Recognition of a Streptomyces HEAT repeat protein by a minibinder

The helical face of this HEAT repeat domain-containing protein from Streptomyces poses a problem of mixed chemistry. Aromatic rings, leucines and prolines lie among acidic and basic side chains, so a partner must cover nonpolar surface without stranding the charges beside it. The starting binder, 64 residues long, approached it with two helices and a connecting loop.

Target sequence: MLSWEKWDALVAAETEIARLRVDVNQLPMRAEVIERAVKCTAPWERSTALTFLQDFPEEVPRLLELLVDLCLSSRWAPSAREALWSARYDIDAQVLGDVVLRYLADGDVEDYRLLADTLTYIEAWPALGELIAQAGRSDDAEVREIGEELARSYRGLLP

Starting binder sequence: SLELSLELLRETKQLWPRFLFRRKQVQAQDWENGNLDPVSDDEQAAYAEYQREYAAIRRAAAAR

All judgments of binding here came from computed structures, and neither the structures nor the outcomes were measured. Each variant was made from the best design so far and compared with it. Mutations always refer to the binder.

1. R59K was expected to leave binding about the same. Arginine and lysine at this position in the second helix both only grazed the target's Glu149, so the exchange preserved the charge and altered little else. The starting design was retained.

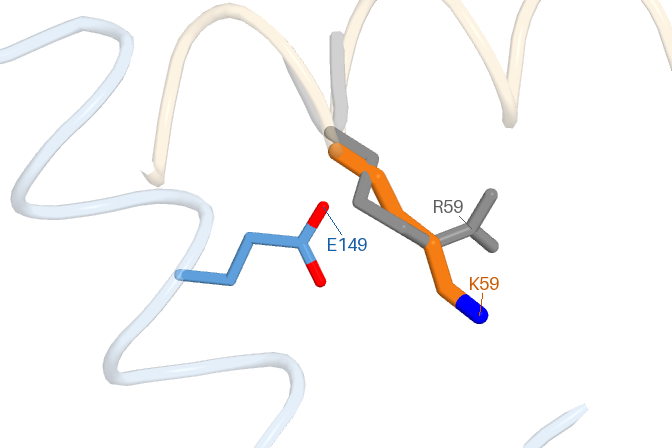
R59K beside the target's Glu149, with the old side chain gray, the new one orange and target residues blue, as in all the close-ups. The close-ups each come from a single predicted structure, whose polar contacts are dashed; the text follows the consensus of the predictions, so the two can differ.

2. L8Q+A62V was expected to be a far weaker binder and was dropped. No reliable bound arrangement emerged. Leu8, in the first helix, had rested on the target's Ser153 and Tyr154, while Ala62 had only skirted its Glu149, Arg152 and Ser153. A polar amide may have suited the first spot poorly, or a branched valine the second.

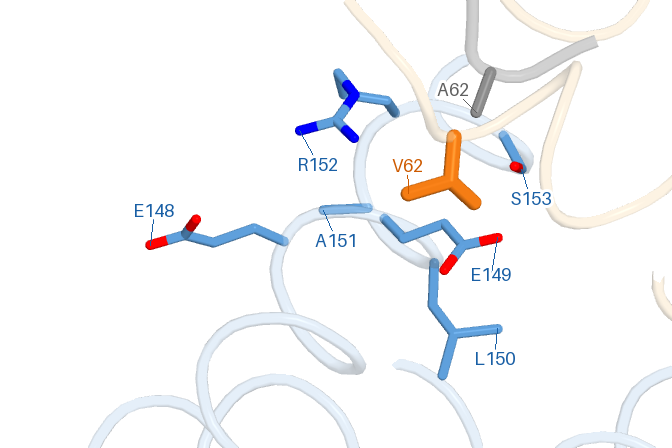
A62V laid onto the earlier design's pose, with target residues Glu148 to Ser153.

3. L8M+L20R+Y47F gave an expected weaker binder, also discarded. The binder shifted, and Met8 kept only a faint touch on the target's Tyr154. Arg20 reached the target's Gln54 and Asp55 but approached the like charge of its Arg21. Phe47 still lay on the target's Pro78, yet lacked the hydroxyl with which Tyr47 had bonded to the target's Arg81. Any of these changes could have contributed.

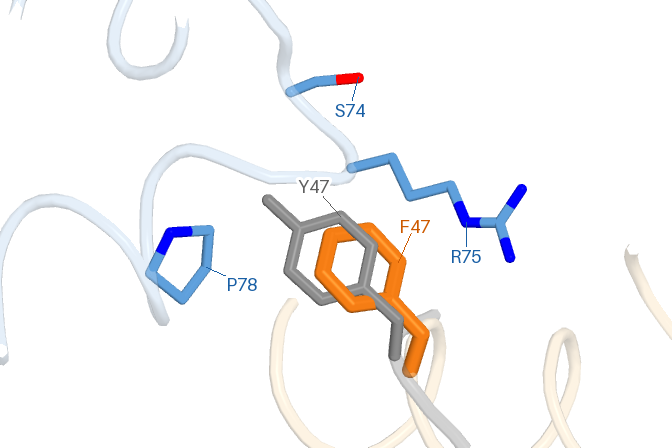
Y47F with the target's Ser74, Arg75 and Pro78, the old binder laid onto the new pose.

4. With Y54L, the expectation was a stronger binder, and it became the best design so far. Leucine, in the second helix, kept the tyrosine's contact with the target's Asp117 but gave up hydrogen bonds to its Thr120 and Tyr154. The binder's Arg58 gained contacts with the target's Leu150 and Ser153, and its Ala62 settled against Glu149. The smaller side chain perhaps let the helix seat more closely, outweighing the lost bonds.

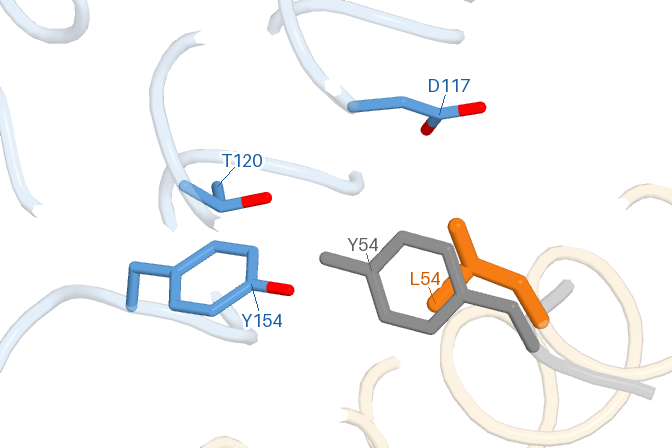
Y54L with the target's Asp117, Thr120 and Tyr154.

5. L2R+P17A+R59K was expected to bind more strongly, and all three mutations were carried forward. Arg2 only brushed the target's Gly156 and Leu157, where leucine had packed. Position 17 had no lasting target contact either way, and Lys59 remained marginal. The contacts did not explain the gain. Replacing a proline may have steadied the first helix, but that mutation was never tested alone.

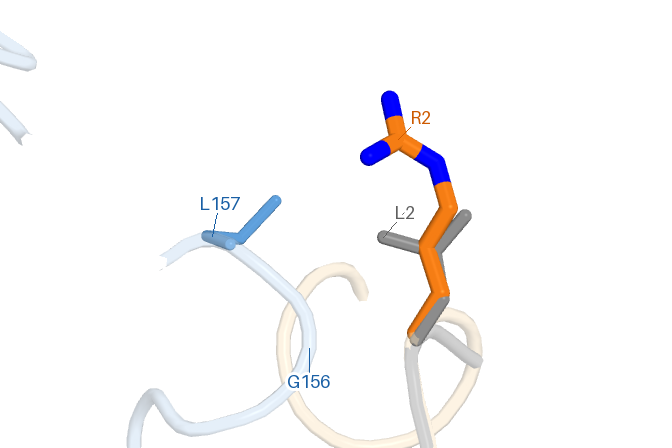
L2R with the target's Gly156 and Leu157.

6. For L9F+A62R, weaker binding was expected, and neither mutation was kept. Phe9 retained leucine's contacts with the target's Glu123 and Trp125 and added Thr120 and Leu157. Arg62 lost the backbone hydrogen bond that alanine had made to the target's Arg152 and brought a positive charge close to it. Repulsion or crowding may have outweighed the broader packing and the new salt bridges from the binder's Asp37 and Asp41 to the target's Arg75.

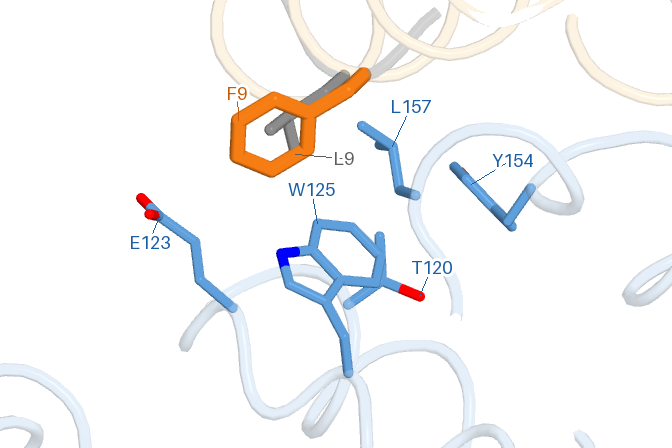
L9F with the target's Thr120, Glu123, Trp125, Tyr154 and Leu157.

7. A55E made no appreciable difference to expected binding and was not adopted. Alanine had made no steady contact, whereas glutamate formed a salt bridge with the target's Arg113. The binder's Arg58 meanwhile lost its bridge to the target's Glu149, so one ion pair may simply have offset another.

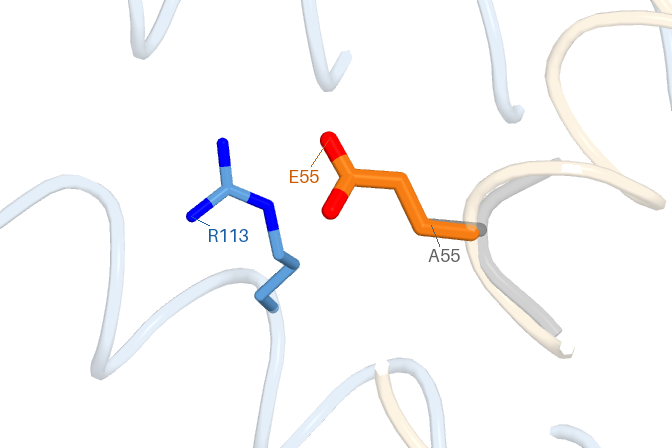
A55E with the target's Arg113.

8. L4T+R23F+L36R was expected to be a much weaker binder and was set aside. Position 4 stayed clear of the target, and Phe23 packed on the target's Arg75 and Pro78, where arginine had scarcely made contact. In the loop, Arg36 lost the backbone hydrogen bond from Leu36 to the target's Trp44, and the binder's Arg58 again parted from the target's Glu149. A disturbed loop was a plausible but unproven cause.

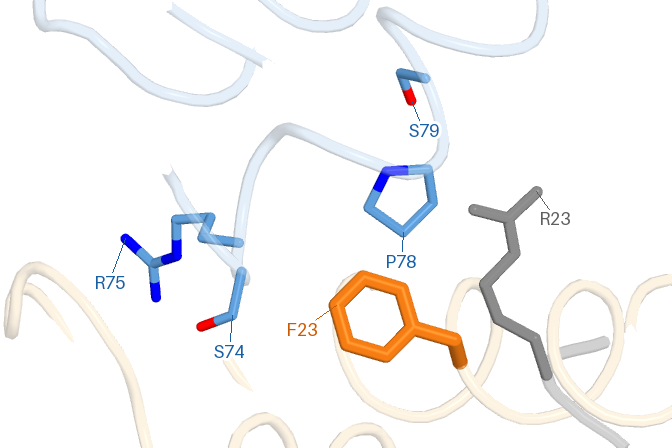
R23F with the target's Ser74, Arg75, Pro78 and Ser79.

9. Q51I produced an expected far weaker binder and was rejected. Gln51, in the second helix, had only grazed the target's Glu110 and Leu114, yet the variant could not be placed with confidence. Such slight contacts did not account for the loss. A branched, nonpolar side chain may have fitted badly in these charged surroundings or strained the helix.

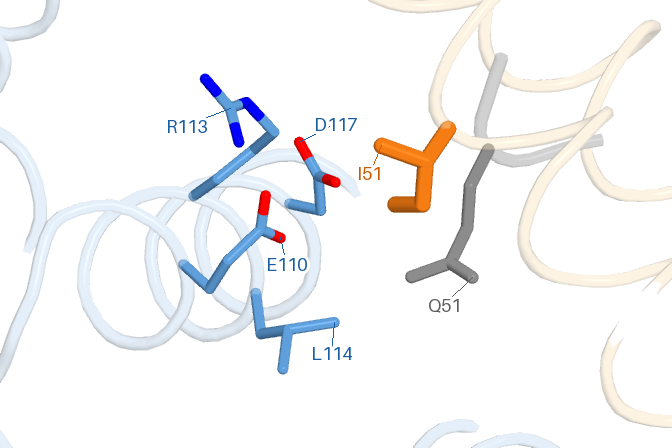
Q51I with the target's Glu110, Arg113, Leu114 and Asp117.

10. K13M+Q51I was likewise expected to bind far more weakly and was not kept. It had no dependable bound structure. Lys13 had packed on the target's Tyr121 and Glu123, bonding to the backbone of the first and pairing with the charge of the second. Methionine could supply neither polar interaction, but Q51I alone had done comparable harm, leaving the cost of K13M unknown.

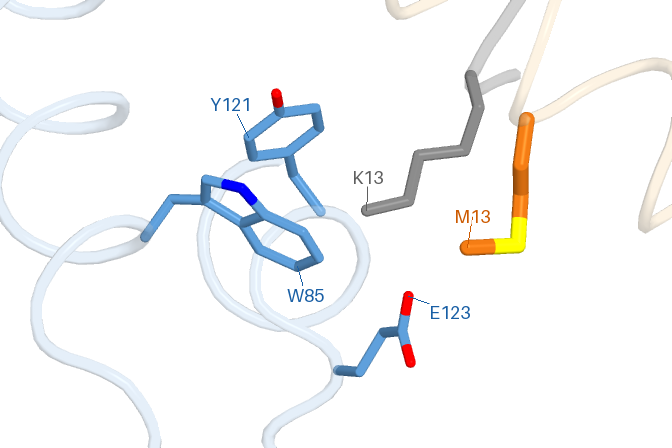
K13M laid onto the earlier design's pose, with the target's Trp85, Tyr121 and Glu123.

11. After K59R, expected binding was essentially unchanged, and lysine stayed. Either side chain lay at the edge of contact with the target's Glu149, although the binder's Arg58 slipped off the target's Tyr154. This reversal suggested that R59K had contributed little to variant 5.

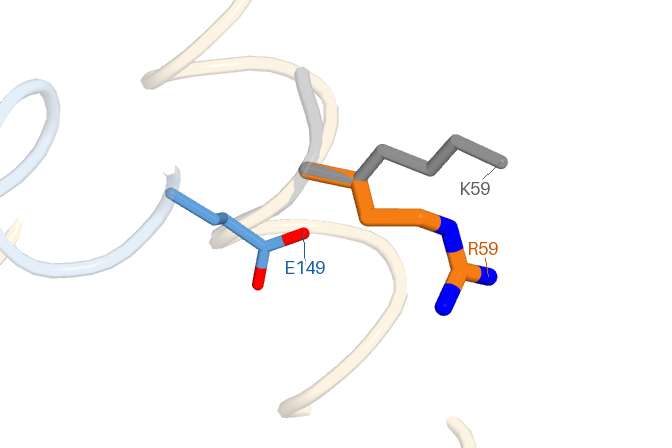
K59R with the target's Glu149.

12. S1D+Y47Q was expected to be a weaker binder and went no further. Asp1 gained a salt bridge to the target's Arg155, which serine had hardly reached. Gln47 kept contact with the target's Ser74 but lost the tyrosine's packing on Ala77 and Pro78 and its hydrogen bond to Arg81. The binder's Trp16 also lost its bond to the target's Tyr121. A terminal ion pair was probably poor compensation for the ring.

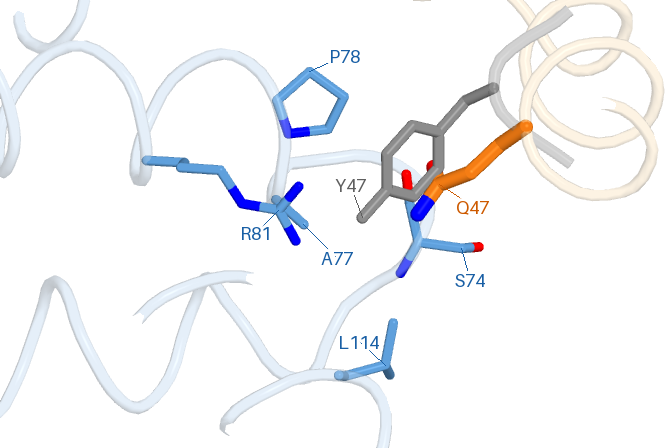
Y47Q with the target's Ser74, Ala77, Pro78, Arg81 and Leu114.

13. A55E+R58W yielded an expected stronger binder and became the best design so far. Glu55 paired with the target's Arg113, though near its like-charged Glu110. Arg58 had bridged to the target's Asp117 and Glu149 while lying close to the positive Arg113. Trp58 instead packed on the target's Arg113, Ala116, Asp117 and Leu150 and hydrogen-bonded to its Tyr154. The binder's Tyr50 gained a bond to Asp117, while its Trp16 and Tyr47 lost bonds to the target's Tyr121 and Arg81, respectively. Since A55E alone had been neutral, the broad, uncharged indole probably drove the gain, perhaps with help from the glutamate.

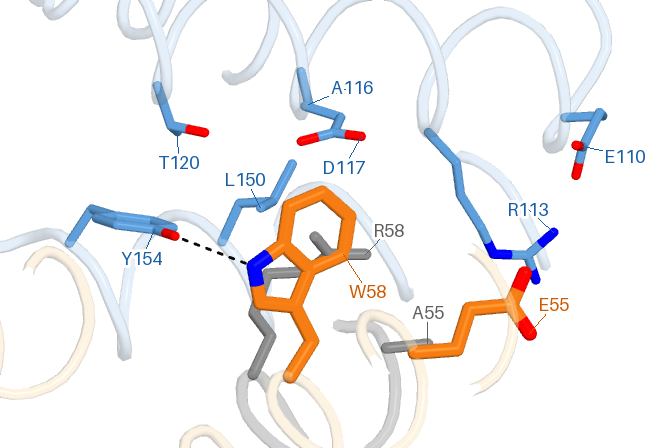
R58W and A55E with the target's Glu110, Arg113, Ala116, Asp117, Thr120, Leu150 and Tyr154.

14. K13V+Y50F was expected to be a far weaker binder, so both original residues stayed. No trustworthy complex was obtained. Valine lacked the reach and charge with which Lys13 had engaged the target's Tyr121 and Glu123, and phenylalanine lacked the hydroxyl through which Tyr50 had bonded to its Arg81 and Asp117. Either loss could have been responsible.

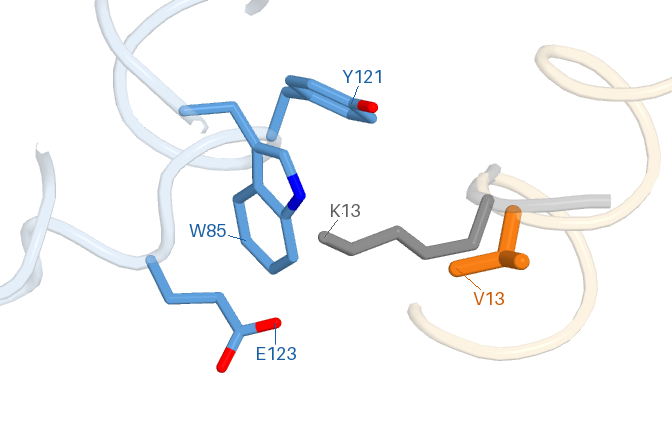
K13V laid onto the earlier design's pose, with the target's Trp85, Tyr121 and Glu123.

15. From L8A came an expected weaker binder, which was not retained. Alanine still touched the target's Tyr154 but no longer packed on Ser153. Among other rearrangements, the binder's Arg2 and Gln44 lost hydrogen bonds to the target's Gly156 and Ser74, respectively. This lone mutation suggested that leucine's size and shape helped to seat the first helix.

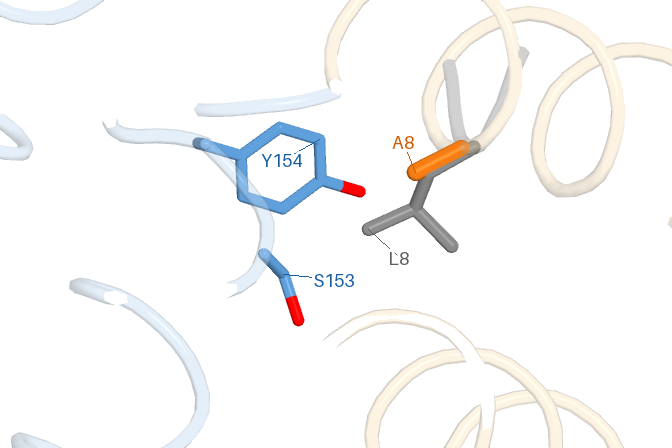
L8A with the target's Ser153 and Tyr154.

16. S5W+R23L+A61G was expected to bind much more weakly and was discarded. Its placement on the target was uncertain. Ser5 had nestled against the target's Tyr154, Gly156 and Leu157, bonding to the backbone of Ser153 and Gly156, whereas Arg23 and Ala61 had made only glancing contacts. Tryptophan was plausibly too large for the serine's niche, although glycine could also have loosened the second helix.

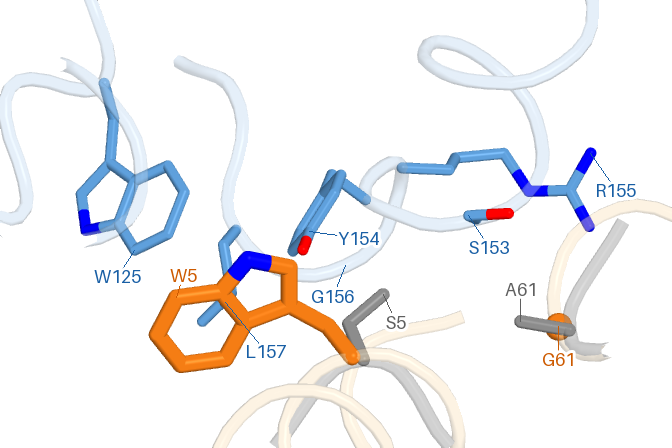
S5W and A61G laid onto the earlier design's pose, with the target's Trp125 and Ser153 to Leu157.

17. L6P+P38Y led to an expected far weaker binder, and neither mutation was taken up. The model offered no convincing complex. Leu6 had lain on the target's Leu157, and the loop's Pro38 on its Pro43, Trp44 and Ser47. Introducing proline may have disrupted the first helix, while removing it from the loop may have cost both rigidity and a compact fit.

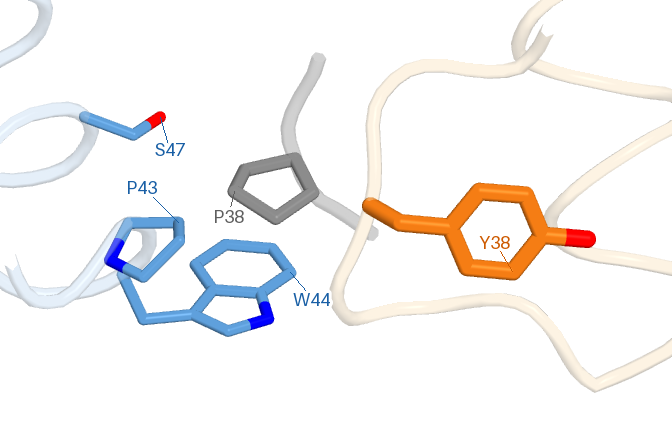
P38Y laid onto the earlier design's pose, with the target's Pro43, Trp44 and Ser47.

18. K13Y+P38M+Y47I was expected to be a much weaker binder and was left behind. It too lacked a credible bound structure. The mutations removed the charge facing the target's Glu123, the proline against its Trp44, and the aromatic ring over its Ser74, Ala77 and Pro78. With three separate contact sites altered, the loss could not be assigned to one.

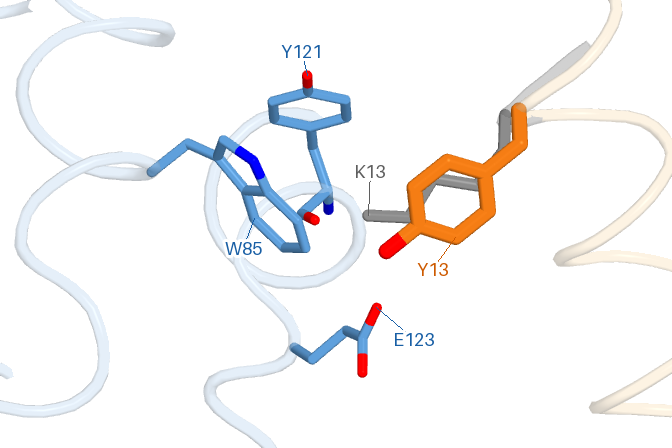
K13Y laid onto the earlier design's pose, with the target's Trp85, Tyr121 and Glu123.

The best design overall was variant 13, carrying L2R+P17A+Y54L+A55E+R58W+R59K. It had a confidently modelled interface and was expected to be a far stronger binder than the starting design.

Final binder sequence: SRELSLELLRETKQLWARFLFRRKQVQAQDWENGNLDPVSDDEQAAYAEYQRELEAIWKAAAAR

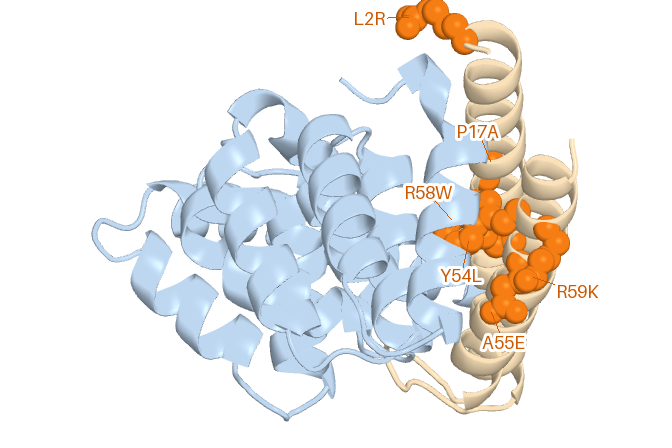
The whole final complex, with the target pale blue, the binder pale orange and side chains that differ from the start as orange spheres.

On the binder's second helix, the predictions favored leucine over tyrosine at 54, against the target's Asp117, and tryptophan at 58, spanning its Arg113 to Tyr154 patch, accompanied by glutamate at 55. They favored keeping glutamine over isoleucine at 51, while lysine and arginine served equally at 59. Tyrosine appeared suited to 47, over the target's Pro78, and to 50, between its Arg81 and Asp117, though neither was changed alone.

On the first helix, the predictions favored leucine at 8, against the target's Ser153 and Tyr154. Evidence from combined mutations also supported a small hydrogen-bonding serine at 5, leucines at 6 and 9 near the target's Leu157, and lysine at 13 opposite its Glu123. The binder's Trp16 and Phe19 covered the target's Pro78 but were never varied. In the loop, Leu36 and Pro38 held the target's Trp44.

The predictions thus favored well-fitted packing with polar groups matched to nearby partners, and an added salt bridge was not enough by itself. The likely things to avoid were bulk at 5, proline within the first helix, loss of the loop's contacts, and a positive charge at 62 beside the target's Arg152.